# Ranking minibinder variants against a Coemansia Pop8-like protein

The starting design was a 76-residue minibinder that laid two helices and the loop between them against its target, a ribonucleases P/MRP subunit Pop8-like domain-containing protein from Coemansia.

Target: MDMEIDQHNSSAESAATFRTTISKQEFYYFSICLVTSDTTEIDPQQYHSYLEMILNRLHGAIGGGIPVDILNYEYPRATIRVPYNKYKAVWQAITIVPFRLLSGVDAHFQVLHGSAFAMGVSASSRKAPTSIIT

Starting binder: PSKKERLLAFAIELAELFAQMLAAEPNVTDVDEDIEDFISNMKNYLRSKLEDDEEYDEVVEEFEEAVEYYRKKYLN

The predicted pose of the binder on its target:
Amino acid sequence: MDMEIDQHNSSAESAATFRTTISKQEFYYFSICLVTSDTTEIDPQQYHSYLEMILNRLHGAIGGGIPVDILNYEYPRATIRVPYNKYKAVWQAITIVPFRLLSGVDAHFQVLHGSAFAMGVSASSRKAPTSIIT
Amino acid sequence: PSKKERLLAFAIELAELFAQMLAAEPNVTDVDEDIEDFISNMKNYLRSKLEDDEEYDEVVEEFEEAVEYYRKKYLN
Repeated sequence: MDMEIDQHNSSAESAATFRTTISKQEFYYFSICLVTSDTTEIDPQQYHSYLEMILNRLHGAIGGGIPVDILNYEYPRATIRVPYNKYKAVWQAITIVPFRLLSGVDAHFQVLHGSAFAMGVSASSRKAPTSIIT
Repeated sequence: PSKKERLLAFAIELAELFAQMLAAEPNVTDVDEDIEDFISNMKNYLRSKLEDDEEYDEVVEEFEEAVEYYRKKYLN
């Protein structure tokens, strides 16, 4: 009873761990776009602050502590990198939470593309404008 | 379209996109938990935008139906 159970559980646990390790990286990548009627360009530090703010708003302090790196920035678009184990939480924050820019104008982010592969050669992504919901 | 209609359309669109994102995950082991978290977050958002209880209840009912529909469509 004991040895067969241990062998079975140990084998299954090892296989699951191996698949997770092989198929997983440290990071997940989003191509995102800031959608707003404000024509004033935002520098990447402000852009990052808004990302941090929406993560904090949806998920609290745990969300605000999620590392977000901007890898490529061409306003209003950015490529960001987040921890792989947080990408679902980040996706929800960037798609659900609207906010106001410092100018007072409504804004929200839109995910254009997401991938577990580092900097895929997605040289062009489809862009779909979305109405701001207030 | 009314604010209620725009919010519902937004929620339905996100329900499909979320299901598509989950379907792309090669080792989805917590789909029920992920979906429950998503529903909770969307309901909190909708509550904040819809003061009228009847409008909120109506939008949430249709949103949850869309979540189940897209779950079946993309996640089997």

From the binder's first helix, L14, L17, F18, M21 and L22 covered a helical stretch of the target bearing Y87, K88, W91, Q92, T95 and I96. From the second helix, D34, F38, N41, M42 and Y45 ran alongside, extending the footprint to target L58 and P98. In the loop, binder E25 reached target Y84 and Y87.

All structures and binding outcomes here were computed, and none was measured. Each mutant was made from, and compared with, the best design so far, called the parent sequence.

## L14Y in helix 1

The L14Y mutant ranked far worse and was set aside. The binder's leucine had rested against target T95 and I96, and with tyrosine there the binder could not be placed reliably. A large ring with a polar tip probably fits poorly where a compact aliphatic side chain sat.

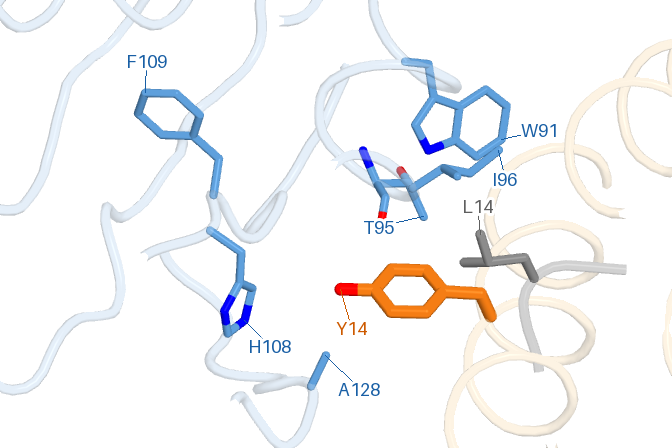
L14Y near target W91, T95 and I96, with the old side chain gray, the new one orange and target residues blue. Only one of the repeated predictions is pictured each time, with dashes for its possible hydrogen bonds; the description keeps to bonds found in a majority of the models.

## D34E in helix 2

D34E sharply reduced predicted binding and was dropped. Aspartate had formed a salt bridge with target K88, whereas the mutant had no dependable bound structure. Glutamate keeps the charge but adds a methylene, so the pairing may depend on reach as well as charge.

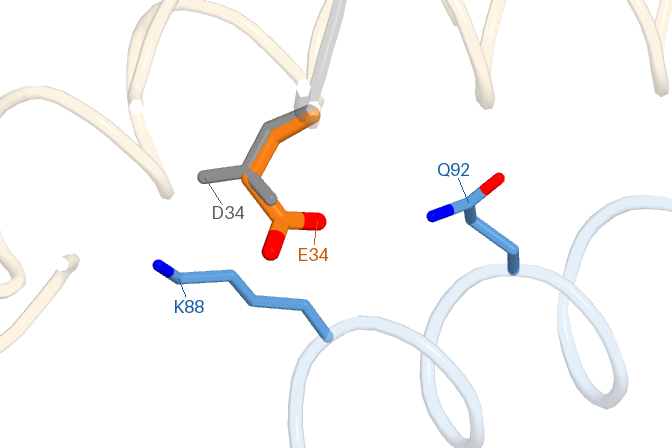
D34E, with the mutant laid onto the earlier design's pose, beside target K88 and Q92.

## L17Q in helix 1

With L17Q, the modelled interaction got much stronger, and this mutant became the parent sequence. Glutamine lay against target W91, as leucine had. Elsewhere, binder E25 gained contact with target Y28, and binder F38 with W91. An amide may suit this spot because it can cover part of the tryptophan while remaining comfortable in water.

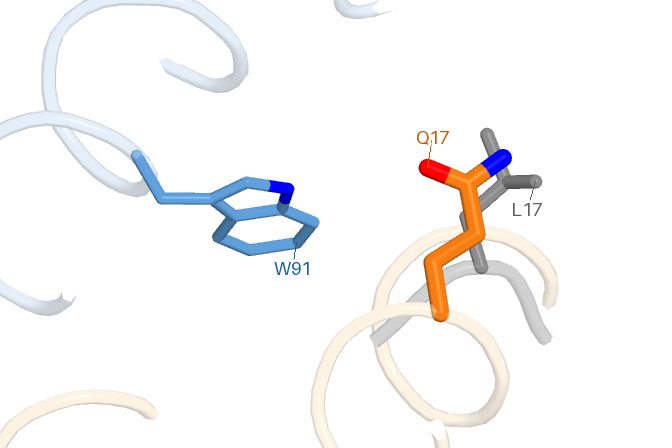
L17Q next to target W91.

## N41I in helix 2

N41I was predicted to diminish binding greatly, so asparagine stayed. It had touched target L58 and hydrogen-bonded to target Q92, and without it no convincing complex emerged. Isoleucine's branched hydrocarbon side chain cannot make that bond, a plausible reason for the loss.

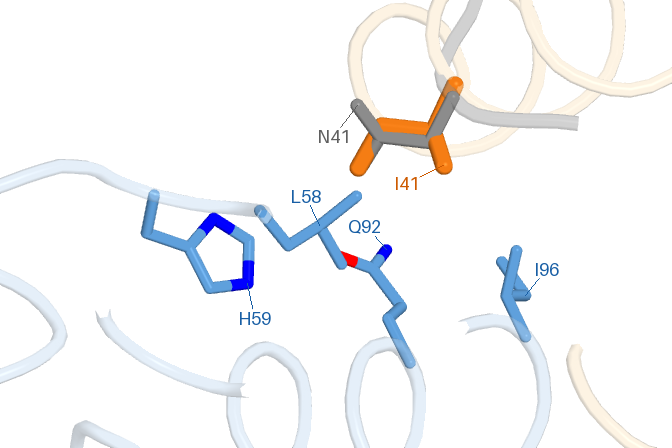
N41I among target L58, H59, Q92 and I96.

## Y45F in helix 2

Predicted binding improved with Y45F, which joined L17Q in the parent sequence. Both rings leaned on target I96 and P98, and binder L14 recovered a contact with I96. That patch is nonpolar, so it seems to have use for the ring and little to offer the hydroxyl.

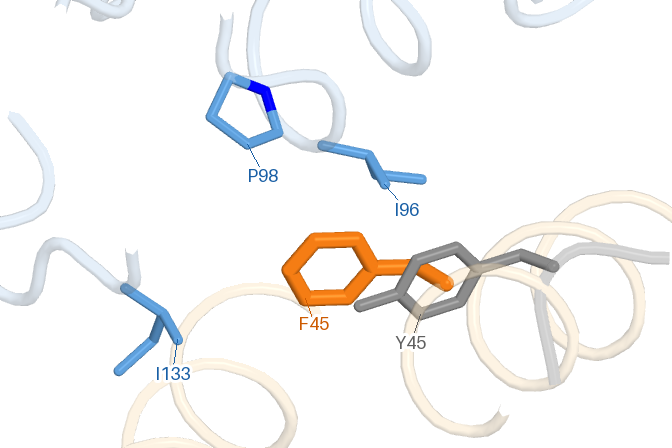
Y45F with target I96, P98 and I133.

## Q17Y in helix 1

Q17Y made the modelled interaction much weaker and was not kept. In this parent sequence, glutamine touched target W91 and P129, and tyrosine added R126 and A128. Binder R6, F10 and E13 also picked up contacts along the target's C-terminal tail, but binder F38 lost target W91 and I96. The bulky ring may have favored the tail at the expense of the central helical patch.

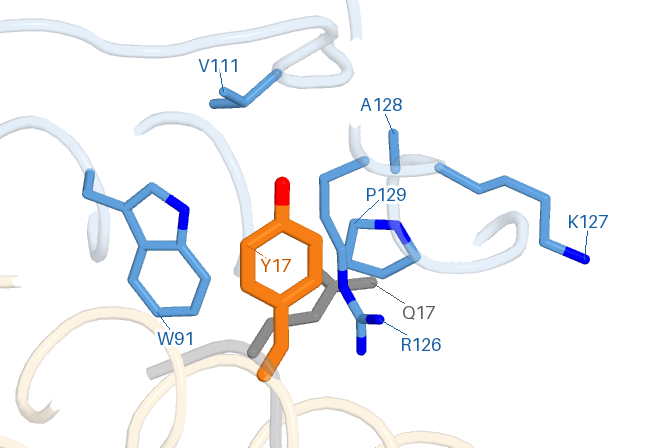
Q17Y beside target W91 and the stretch from R126 to P129.

## K49H in helix 2

K49H left predicted binding essentially unchanged, and lysine was retained. Lysine had no consistent partner on the target, and histidine only grazed target P98. The position appears too peripheral for this swap to matter.

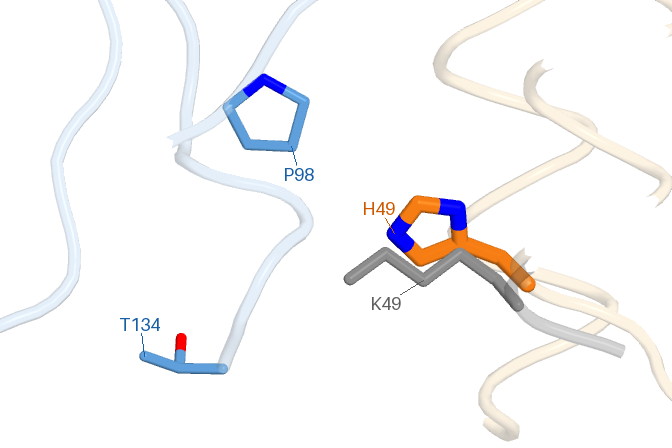
K49H near target P98 and T134.

## D37Y in helix 2

The D37Y mutant ranked about level with the parent sequence and was not adopted. Aspartate had only brushed target Q92, while tyrosine lay against target H59 and hydrogen-bonded to it. The binder's loop gained hydrogen bonds to target Y84 and Y87, but binder E25 lost target Y28 and binder F38 lost target I96. These changes may have cancelled out.

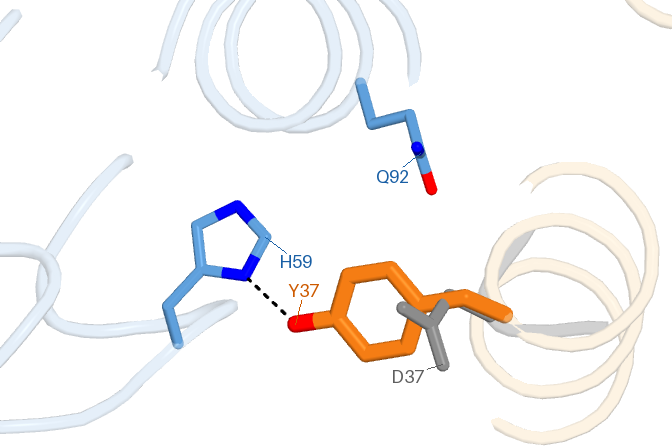
D37Y with target H59 and Q92.

## F18L in helix 1

Predicted binding fell steeply with F18L, so phenylalanine remained. Its ring had spanned target W91 and Q92, whereas leucine reached only W91. Binder L14, M21 and E25 lost their respective contacts with target I96, K88 and Y28, although binder F10 and E13 gained some on the tail. The larger ring probably helps seat the whole helix.

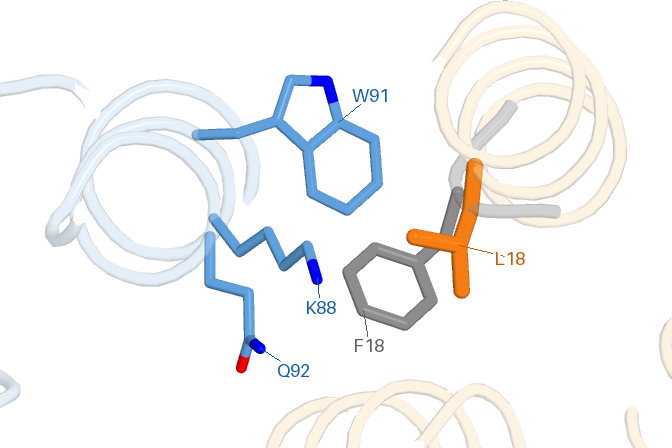
F18L beside target K88, W91 and Q92.

## N41I with F45 in place

Made in the parent sequence that now carried F45, N41I ranked far worse and was discarded. Asparagine had still met target L58 and bonded to Q92, and the isoleucine mutant again lacked a trustworthy placement. The same result in both backgrounds supports a need for the small polar side chain.

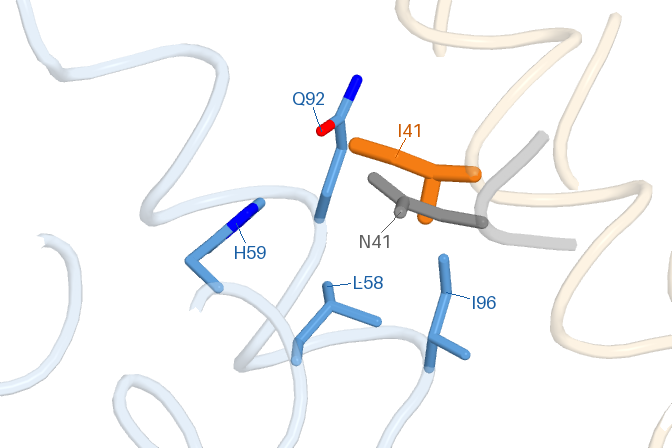
N41I and the surrounding target residues L58, H59, Q92 and I96.

## L14F in helix 1

The modelled interaction became far weaker with L14F, and leucine stayed. It had nestled among target W91, T95 and I96, while the mutant's binding arrangement was uncertain. Phenylalanine has no hydroxyl, so ring size or shape looks like a better explanation than polarity for this result and the tyrosine one.

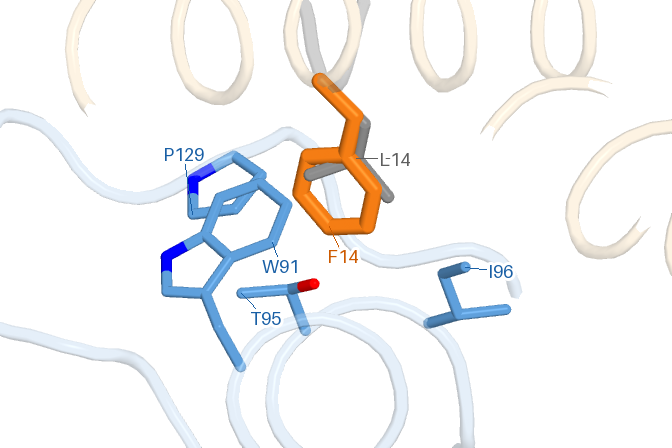
L14F among target W91, T95, I96 and P129.

## F18T in helix 1

F18T greatly reduced predicted binding and was left behind. Without the ring that had covered target W91 and Q92, the binder found no well-defined position. Threonine is small and beta-branched, which helices tend to disfavor, but the leucine result suggests that losing the broad aromatic surface was the shared problem.

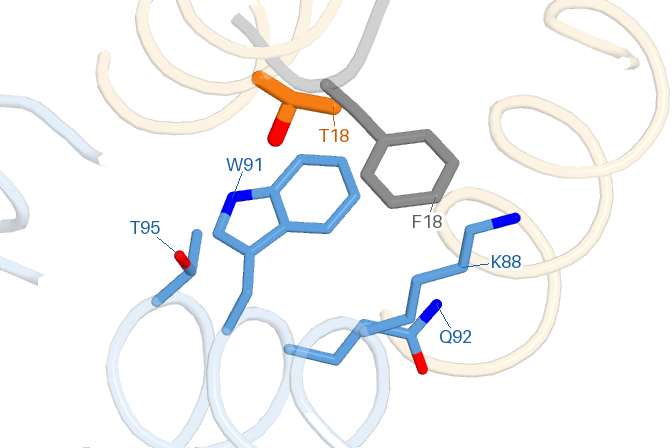
F18T with target K88, W91, Q92 and T95.

## L14H in helix 1

L14H ranked far below the parent sequence, which stood unchanged. Leucine's fit against target W91, T95 and I96 gave way to a complex too uncertain to interpret. Histidine, like tyrosine and phenylalanine, is flat and rigid, and this site seems shaped for a branched aliphatic group.

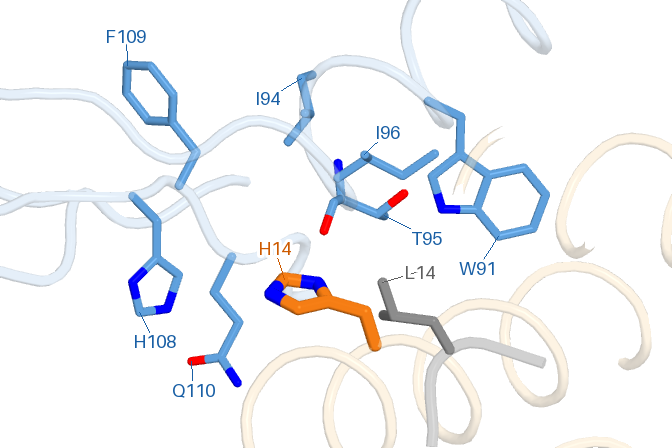
L14H near target W91, T95, I96 and H108.

## Q17L in helix 1

Q17L, a return to the starting residue, was predicted to diminish binding substantially, so glutamine was kept. Leucine preserved the contacts with target W91 and P129 and added K127. Binder E25 gained a hydrogen bond to target Y87 but lost Y28, while binder L14 lost target W91 and binder F38 lost target I96. Together with Q17Y, this suggests that extra hydrophobic contact with the tail here comes at a cost to the central packing.

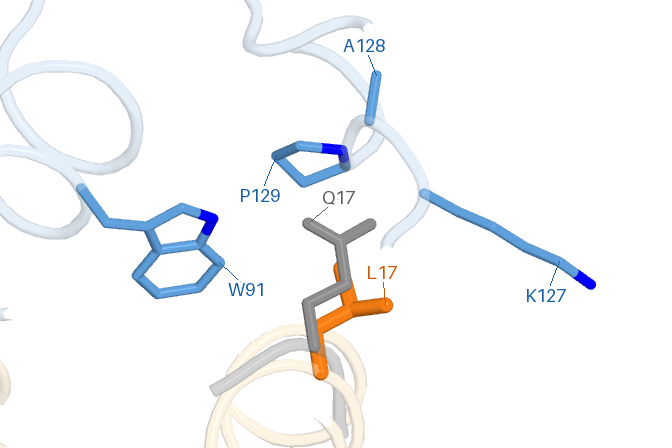
Q17L beside target W91, K127, A128 and P129.

## F10Y in helix 1

Predicted binding held roughly steady with F10Y, and the edit was not carried forward. Phenylalanine had touched target S131 and I133, whereas tyrosine hydrogen-bonded to the backbone of target T95. Binder L14 also lost target I96. The new bond apparently did no more than offset the lost packing.

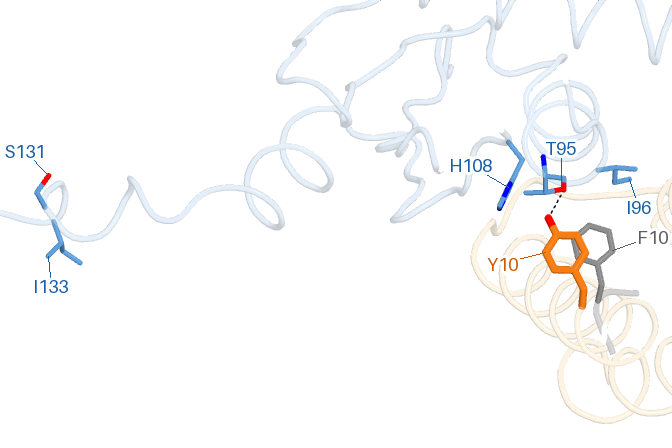
F10Y with target T95, I96, S131 and I133.

## E25D in the loop

E25D was predicted to boost binding and entered the parent sequence. Glutamate had rested on target Y28 and Y87 and hydrogen-bonded to Y84. Aspartate gave up Y28 but both touched and hydrogen-bonded to Y84 and Y87. Glutamate had made those same contacts in the starting design, so the advantage may lie in a shorter, less flexible side chain holding them more easily.

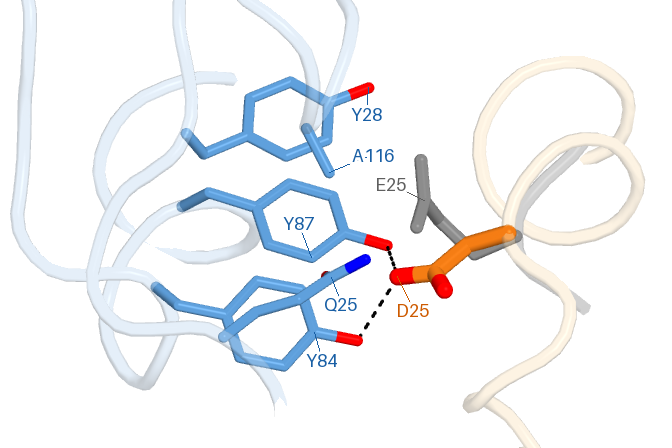
E25D among target Q25, Y28, Y84 and Y87.

## F10M in helix 1

F10M made no appreciable difference to the ranking, and phenylalanine stayed. In this parent sequence, the ring only skimmed target T95, I96, T130 and I133, and methionine made similarly faint contact with I132. Binder R6 gained contact with target I132, and binder K49 bonded to the backbone of target T134, without evident benefit. Position 10 seems fairly tolerant.

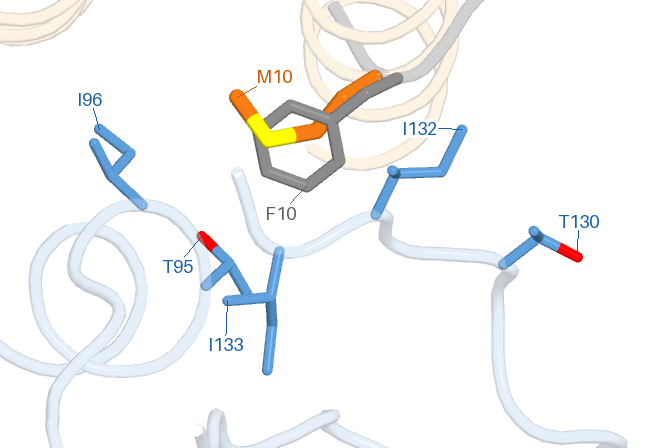
F10M near target T95, I96, T130, I132 and I133.

## The design with L17Q, E25D and Y45F

The best design overall combined L17Q, E25D and Y45F. It ranked far better than the start, and its interface was predicted with confidence.

Final binder: PSKKERLLAFAIELAEQFAQMLAADPNVTDVDEDIEDFISNMKNFLRSKLEDDEEYDEVVEEFEEAVEYYRKKYLN

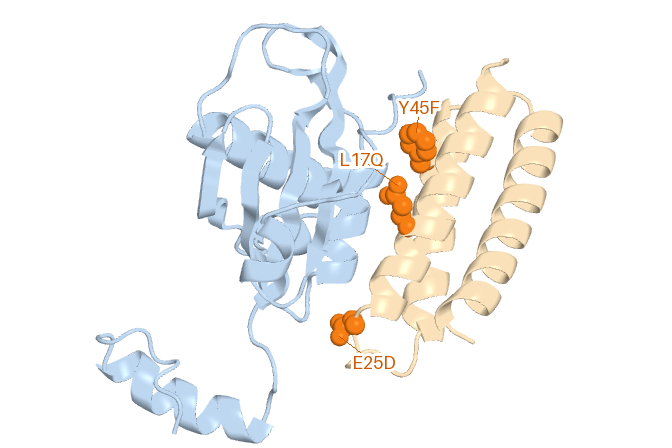
The final complex, with the target pale blue, the binder pale orange and the side chains changed by L17Q, E25D and Y45F as orange spheres.

## What this target wants from a binder

The predictions favor a closely fitted nonpolar core over target W91, T95 and I96. On the binder, that means leucine at 14 and phenylalanine at 18, with phenylalanine at 45 against target I96 and P98. Binder M21, F38 and M42 also line the interface, though they were never varied.

Around that core, the predictions favor specific polar side chains on the binder: glutamine at 17 beside target W91, aspartate at 25 for target Y84 and Y87, aspartate at 34 for target K88, and asparagine at 41 for target Q92.

They argue against rings at 14, smaller side chains at 18, leucine or tyrosine at 17, a longer acid at 34 and isoleucine at 41. The edits tried at 10, 37 and 49 changed little, and added contacts with the target's tail did not by themselves improve predicted binding.